Fitting a nanobody to a bacterial CoA-binding protein

A surface that mixes aromatic rings, charged side chains and exposed backbone asks a binder to cover nonpolar groups without stranding polar ones. The helices and loops at this site on a bacterial CoA-binding protein posed that problem for a nanobody.

Target sequence: MIEDDEALRKILQQVKKVAVIGIKDSSRGHEAAFTVPNYLAEHGYEIIPVNPSVDTALGKKAYDRIGEVPDKLDMVLIFRAPNNIPLHAAEVLEMENKPAVFWMQTGIRNMDAAHKLAKAGIQVVQDHCIYREHLRLIRE

Starting nanobody: QLQLVESGGGLVQAGGSLRLSCTASGSSPLMGWFRQGPGKEREFVAYIFSRSGRTYYADSVKGRFTISRDNAKNTLYLQMNSLKSEDTAVYYCAAPDVELGGNFVWGKGTRVTVSS

This is the structural model for those sequences.
Amino acid sequence: MIEDDEALRKILQQVKKVAVIGIKDSSRGHEAAFTVPNYLAEHGYEIIPVNPSVDTALGKKAYDRIGEVPDKLDMVLIFRAPNNIPLHAAEVLEMENKPAVFWMQTGIRNMDAAHKLAKAGIQVVQDHCIYREHLRLIRE
Amino acid sequence: QLQLVESGGGLVQAGGSLRLSCTASGSSPLMGWFRQGPGKEREFVAYIFSRSGRTYYADSVKGRFTISRDNAKNTLYLQMNSLKSEDTAVYYCAAPDVELGGNFVWGKGTRVTVSS
């Protein structure tokens, strides 16, 4: 699993197109699942929203499932409870064009799913707040 | 932890105007206003982003409310015009806190009452 600061910095510098599973719209504007993707969008990341319960987020149509995203993704960022991770990992592993990075937010870890993703060549980050890491590691 | 203190609430007649202020103890990339009316859940009102200055508004307040900030004073404002009775609520200043993983910290709120 990726925990080294230089490795995390390289990920944050290299990714551009980020699909966010579990993104919220402004009706849930107090939640990290709204504020963190909005932070990333403000810092030059292209955010692709994925949540069957959301029609639009960040002014874009939200996809129901990650497998429906036509774009080649650099990262999949997860704001879902740990028990949902096996499903999302399986969906990612079935994609024709797999993302380079699978990032699980604070409090979200699943070692079995992480090992399966890593075996497929995907860099896995668990239990890290991408907002905190970006503030800490990326200077503007 | 980021601290937020609202002021400027009060009693105002329908059609009137009021300006709310929120002083923050530090910077945040996003600040906003929420409100909670009698018997209702807390709802989004407006956001402003520090870097871009981009703003977003709830449909119910578009064209009547303006969010802004004063970088020198580290202060967030909400200019409320053409006030209606349904705008009666406690208004909360809010911002994401990195120690809460991007979830909000909240101010204590300031009450706005719009009389007919």
């Amino acid at each position: 699993m990726i925990e080294d600061d230089e490795a995390l910095r390289k990920i944050l510098q290299q990714v551009k197109k980020v699909a966010v599973i579990g993104i919220k719209d402004s009706s849930r504007g107090h939640e990290a699942a709204f504020t963190v993707p909005n932070y990333l969008a403000e810092h030059g990341y292209e955010i692709i929203p994925v949540n069957p319960s959301v029609d639009t987020a960040l002014g874009k149509k939200a996809y129901d499932r990650i497998g429906e995203v036509p774009d080649k993704l650099d990262m999949v960022l997860i704001f879902r409870a740990p028990n949902n991770i096996p499903l999302h990992a399986a969906e990612v592993l079935e994609m024709e064009n797999k993302p380079a990075v699978f990032w699980m937010q604070t409090g979200i870890r699943n070692m079995d799913a992480a090992h399966k993703l890593a075996k497929a060549g995907i860099q896995v980050v668990q239990d890290h707040c991408i907002y905190r890491e970006h503030l800490r590691l990326i200077r503007e | 932890q980021l601290q937020l203190v609202e002021s400027g609430g009060g009693l105002v007649q329908a059609g009137g105007s009021l300006r709310l202020s929120c002083t923050a103890s530090g910077s945040s990339p996003l600040m906003g206003w929420f409100r909670q009316g009698p018997g209702k859940e807390r709802e989004f009102v407006a956001y402003i982003f520090s870097r871009s200055g981009r703003t977003y508004y709830a449909d119910s307040v578009k064209g009547r409310f303006t969010i802004s900030r004063d970088n020198a004073k580290n202060t967030l404002y909400l200019q409320m015009n053409s006030l209606k009775s349904e705008d009666t609520a406690v208004y909360y200043c809010a911002a994401p806190d990195v120690e809460l993983g991007g979830n909000f910290v909240w101010g204590k709120g300031t009450r706005v009452t719009v009389s007919s």

All structures and binding outcomes came from computational prediction, and none was measured. Residues are numbered sequentially along each chain, without an antibody numbering scheme. Each trial altered the incumbent, the best design so far, and was judged against it.

Trial 1 made the change Y47H, replacing a tyrosine that lay against target G29 and F34 and hydrogen-bonded to the G29 backbone. The verdict was improved predicted binding, and the variant became the incumbent. Histidine made the same contacts, so these did not explain the gain.

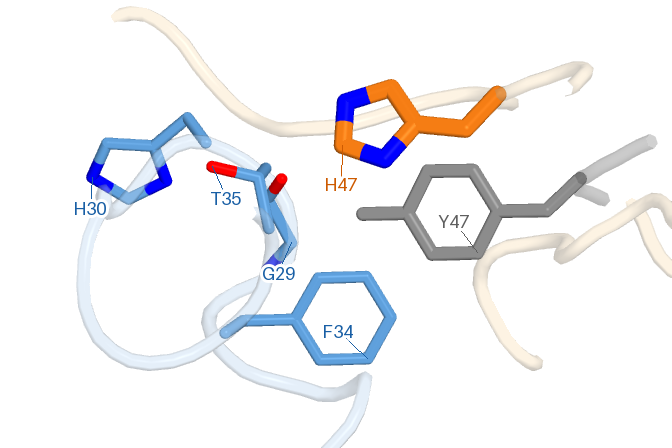
Y47H beside target G29, H30, F34 and T35, with the old side chain gray, the new one orange and target residues blue. These views use one predicted model apiece and draw its polar contacts as dashes; the text follows the consensus of the predictions, so the two can differ.

Trial 2 introduced P96D, where proline touched target Y131. The change appeared to impair modelled binding severely and was discarded. No reliable pose emerged, possibly because a carboxylate was costly to bury there.

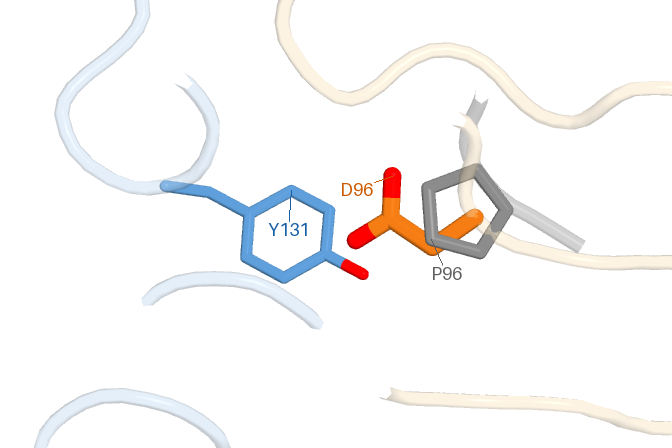
P96D laid onto the earlier design's pose, near target Y131.

Trial 3 tested F49I, removing a ring that rested on target N38 and E42. Predicted binding decreased, and phenylalanine stayed. The complex could not be modelled with confidence; a branched hydrocarbon may have been a poor match for these polar neighbours.

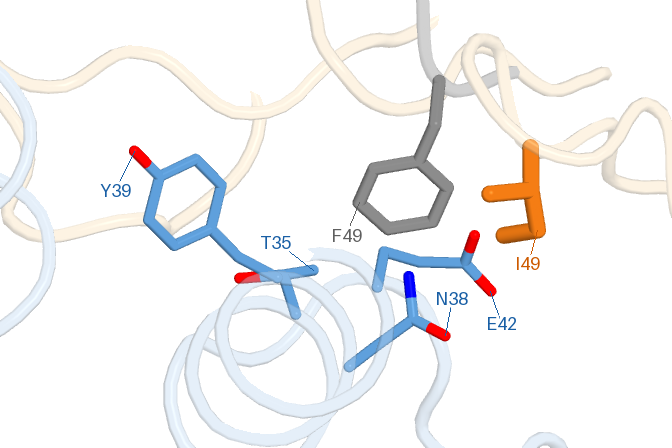
F49I with target T35, N38, Y39 and E42.

Trial 4 combined R51Y/S52D/V98I. The arginine had touched target H43 and formed a salt bridge with E140, the serine had hydrogen-bonded to target E42, and the valine had met target R132 and L135. This variant was predicted to bind far worse and was dropped. Its placement was uncertain. Removing a positive charge and adding a negative one near two glutamates was a plausible cause, although no change was tested alone.

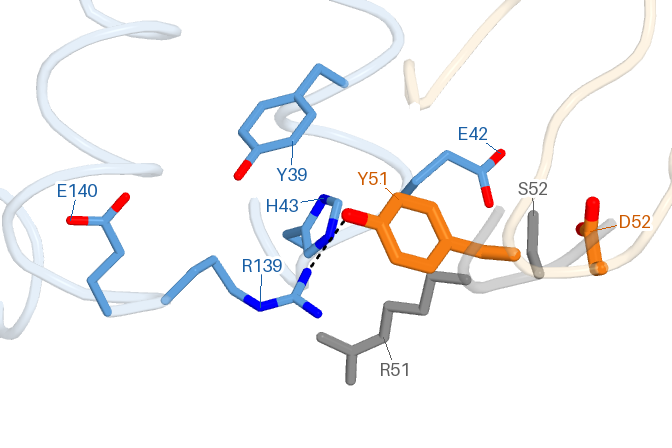
R51Y/S52D with target Y39, E42, H43, R139 and E140.

Trial 5 returned to the phenylalanine against target N38 and E42 with F49S. The verdict was a large gain in predicted binding, and the change was kept. Serine hydrogen-bonded to N38 and still touched E42. Elsewhere, binder R51 gained contact with target E42, while binder H47 lost its hold on target G29. A small hydroxyl group probably suited this polar patch better than either hydrophobic side chain.

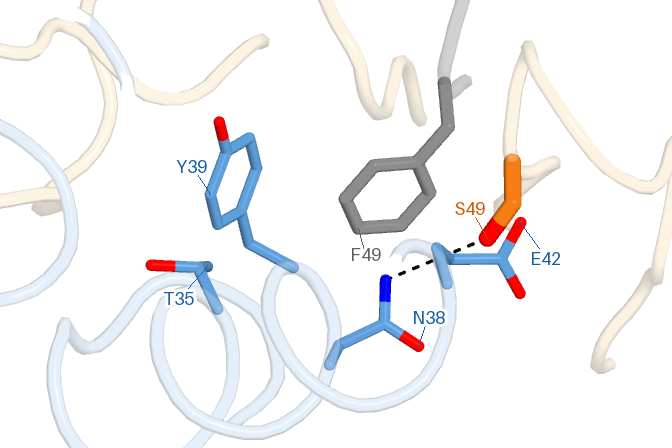
F49S with target T35, N38, Y39 and E42.

Trial 6 made P29M at a proline lying against target Y39 and Y131. It appeared to have little effect on modelled binding, and the incumbent stood. Methionine retained both tyrosine contacts and also reached target T35, an addition that brought no evident benefit.

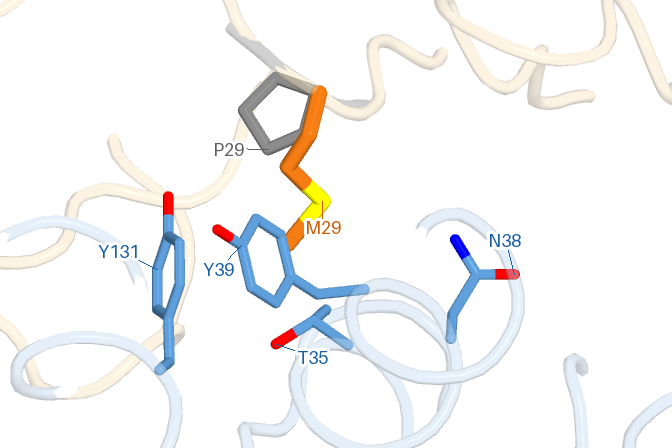
P29M with target T35, N38, Y39 and Y131.

Trial 7, S49T, added a methyl group to the serine that bonded to target N38 and touched E42. Computed binding decreased, so serine remained. Threonine hydrogen-bonded to E42 instead of N38. Binder R51 exchanged its bond to the target E42 backbone for one to H43, and binder F34 and F44 lost contact with target H30 and S26, respectively. Together with the isoleucine result, this suggested that branching close to the backbone fitted poorly here.

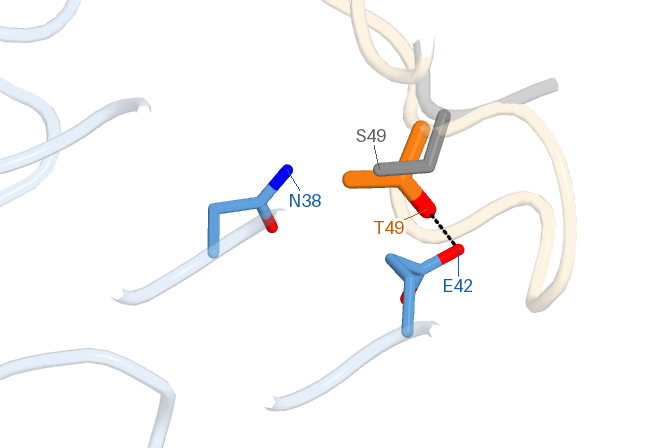
S49T with target N38 and E42.

Trial 8 combined S49N/R51L/G102W. The serine had engaged target N38 and E42, the arginine target E42, H43 and E140, and the glycine had bonded through its backbone to target T35. The variant was expected to bind much more weakly and was rejected. It gave no dependable pose. Crowding by tryptophan or loss of the arginine's salt bridge could have been responsible, but the effects could not be separated.

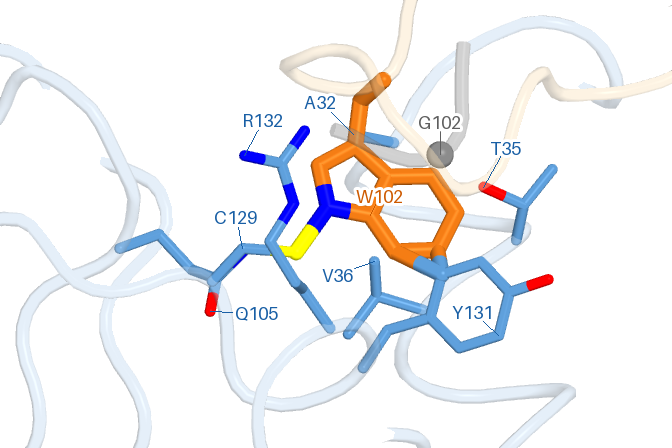
G102W with target A32, T35, V36, Q105, C129, Y131 and R132.

Trial 9 applied E99W to a glutamate that formed a salt bridge with target R132. The verdict was reduced predicted binding, and glutamate was retained. Tryptophan lay against R132, and binder H47 regained contact with target G29, but this packing apparently did not repay the lost charge pair.

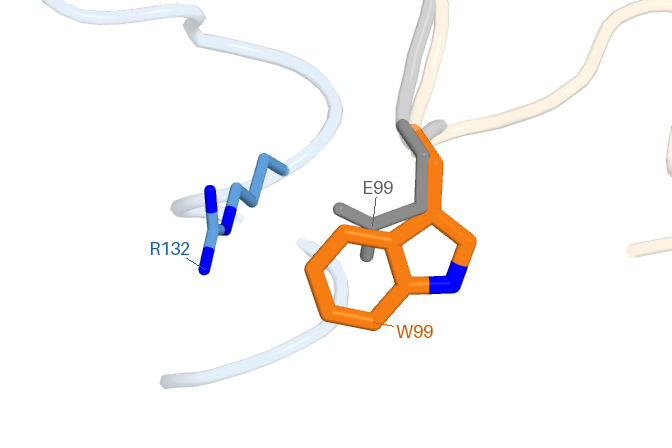
E99W with target R132.

Trial 10 introduced L30N, where leucine covered target F34 and T35. The change appeared to weaken modelled binding greatly and was set aside. The binder could not be placed reliably; the small, polar amide perhaps offered too little surface to the aromatic ring.

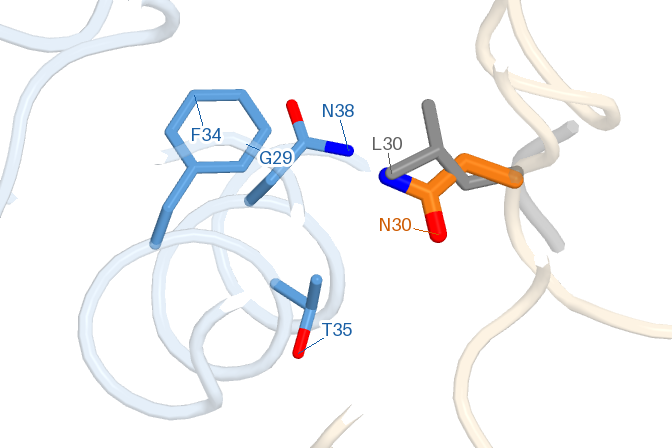
L30N with target G29, F34, T35 and N38.

Trial 11 combined P29T/R54N/G101D. The proline had touched target Y39 and Y131, the arginine had paired with target E42, and the glycine had only grazed target A32, V36 and C129. Predicted binding increased, and all three changes entered the incumbent. Threonine kept only the Y39 contact, and asparagine had no consistent partner. Aspartate settled against target T106 and C129 and formed a salt bridge with R132, which binder E99 relinquished. Binder R51 rearranged its hydrogen bonds, adding one to target H43, and binder Y56 reached target S26. The aspartate's contacts offered a possible explanation, but this trial established only the benefit of the set.

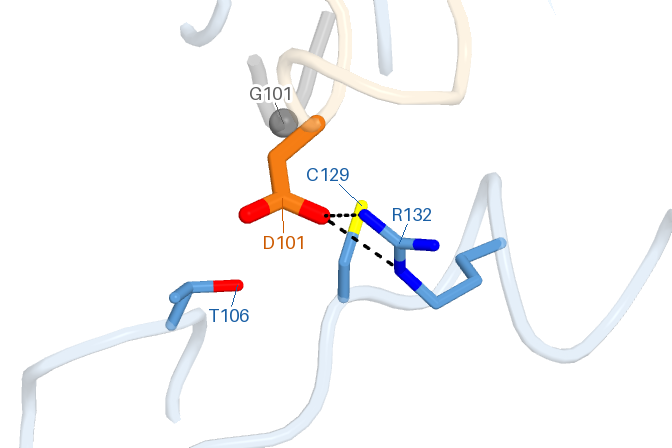
G101D with target T106, C129 and R132.

Trial 12 made P96A at a proline that now rested on target T35. This variant was predicted to bind better and was carried forward. Alanine kept that contact, while binder T29 reached target Y131 and binder R51 recovered its bond to the target E42 backbone. A small residue with neither proline's rigidity nor aspartate's charge may have let the binder settle more closely.

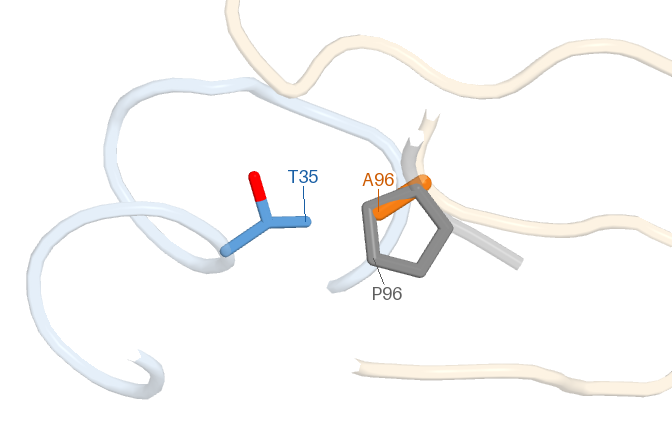
P96A with target T35.

Trial 13 tested the reversion H47Y. By then the histidine touched target S26 and F34 and hydrogen-bonded to S26. The verdict was weaker predicted binding, and histidine stayed. Tyrosine kept F34 but left S26 for its original contacts with target G29. Histidine had thus been preferred in two backgrounds, perhaps because its smaller ring fitted more easily beside this target loop.

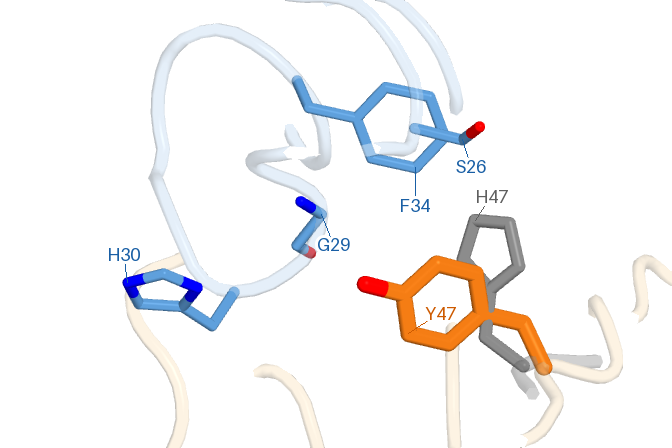
H47Y with target S26, G29, H30 and F34.

Trial 14 introduced V98Q. Valine sat against target Y131, R132 and L135, with its backbone hydrogen-bonded to R132. The change appeared to damage computed binding severely and was discarded. The nanobody adopted a different pose, in which glutamine merely brushed target S53. A longer, polar side chain probably could not replace valine's compact hydrophobic packing.

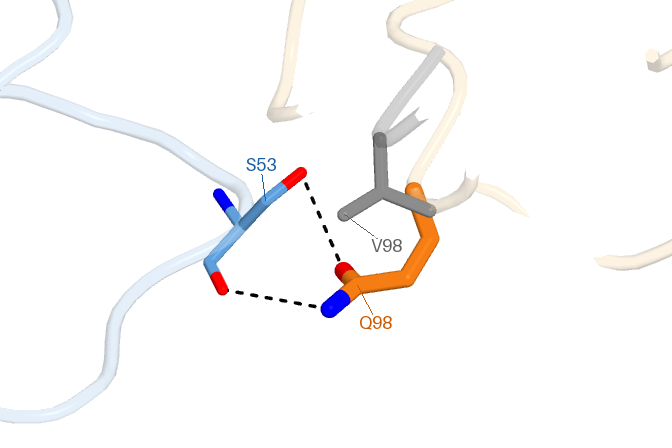
V98Q near target S53, with the old binder laid onto the new pose.

Trial 15 applied D101L to the aspartate that touched target T106 and C129, hydrogen-bonded to T106 and paired with R132. Predicted binding decreased, leaving the incumbent in place. Leucine preserved the packing but made neither polar interaction, and binder V98 lost its backbone bond to target R132. This single change suggested that the carboxylate contributed more than bulk.

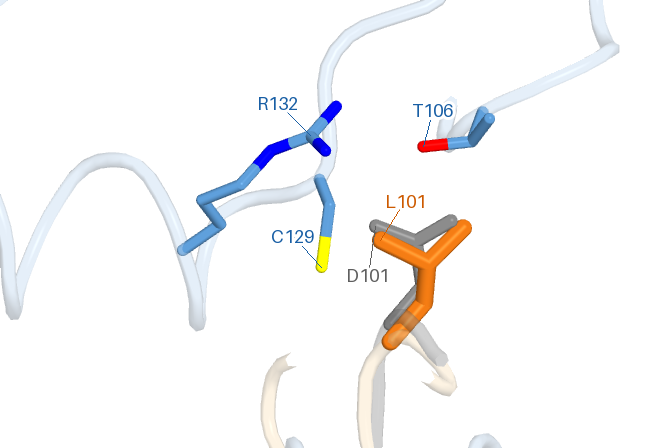
D101L with target T106, C129 and R132.

Trial 16 made L30H at the leucine on target F34 and T35. The variant was predicted to bind better and became the incumbent. Histidine retained both contacts. Binder H47 moved its hydrogen bond to the backbone of target S26 and touched G29, binder S52 packed against target E42, and binder F104 lost contact with target T35. Unlike asparagine, histidine offered a ring, which may have suited target F34, though the adjustments elsewhere could also have contributed.

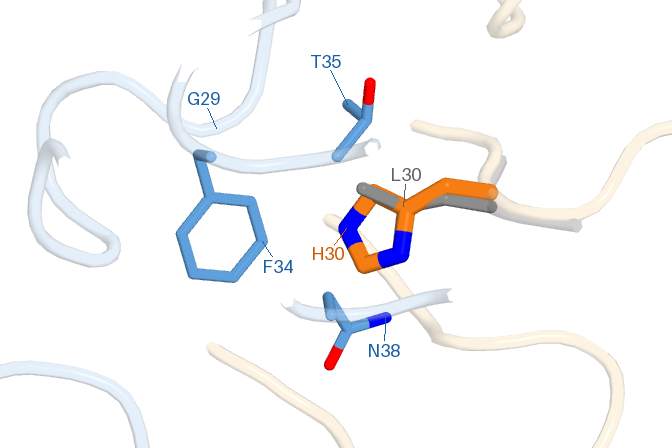
L30H with target G29, F34, T35 and N38.

This design, carrying P29T/L30H/Y47H/F49S/R54N/P96A/G101D, was the best overall. Its interface was modelled with confidence, and its predicted binding was far better than that of the starting nanobody.

Final sequence: QLQLVESGGGLVQAGGSLRLSCTASGSSTHMGWFRQGPGKEREFVAHISSRSGNTYYADSVKGRFTISRDNAKNTLYLQMNSLKSEDTAVYYCAAADVELDGNFVWGKGTRVTVSS

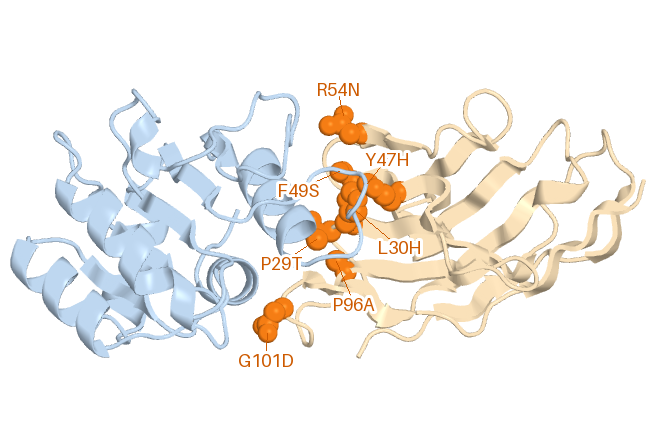
The final complex, with the target pale blue, the binder pale orange and side chains that differ from the start shown as orange spheres.

For this target, the predictions favoured chemistry matched to each patch. Around target N38, E42, H43 and E140, they favoured a small, unbranched hydroxyl side chain at binder position 49, accompanied by R51 and S52, which were never varied alone. Around target Y131, R132 and L135, they favoured compact, hydrophobic valine at binder position 98, with aspartate at 101 to pair with the arginine. Histidines at binder positions 30 and 47 suited target F34, and alanine at 96 suited target T35. Binder G102, N103, F104 and W106 completed the interface with packing and hydrogen bonds along target residues 29 to 35, while binder position 29 tolerated some variety.

The predictions disfavoured isoleucine or threonine at binder position 49, asparagine at 30, tyrosine at 47, aspartate at 96 and glutamine at 98. They also disfavoured trading a salt bridge to target R132 for hydrophobic contact.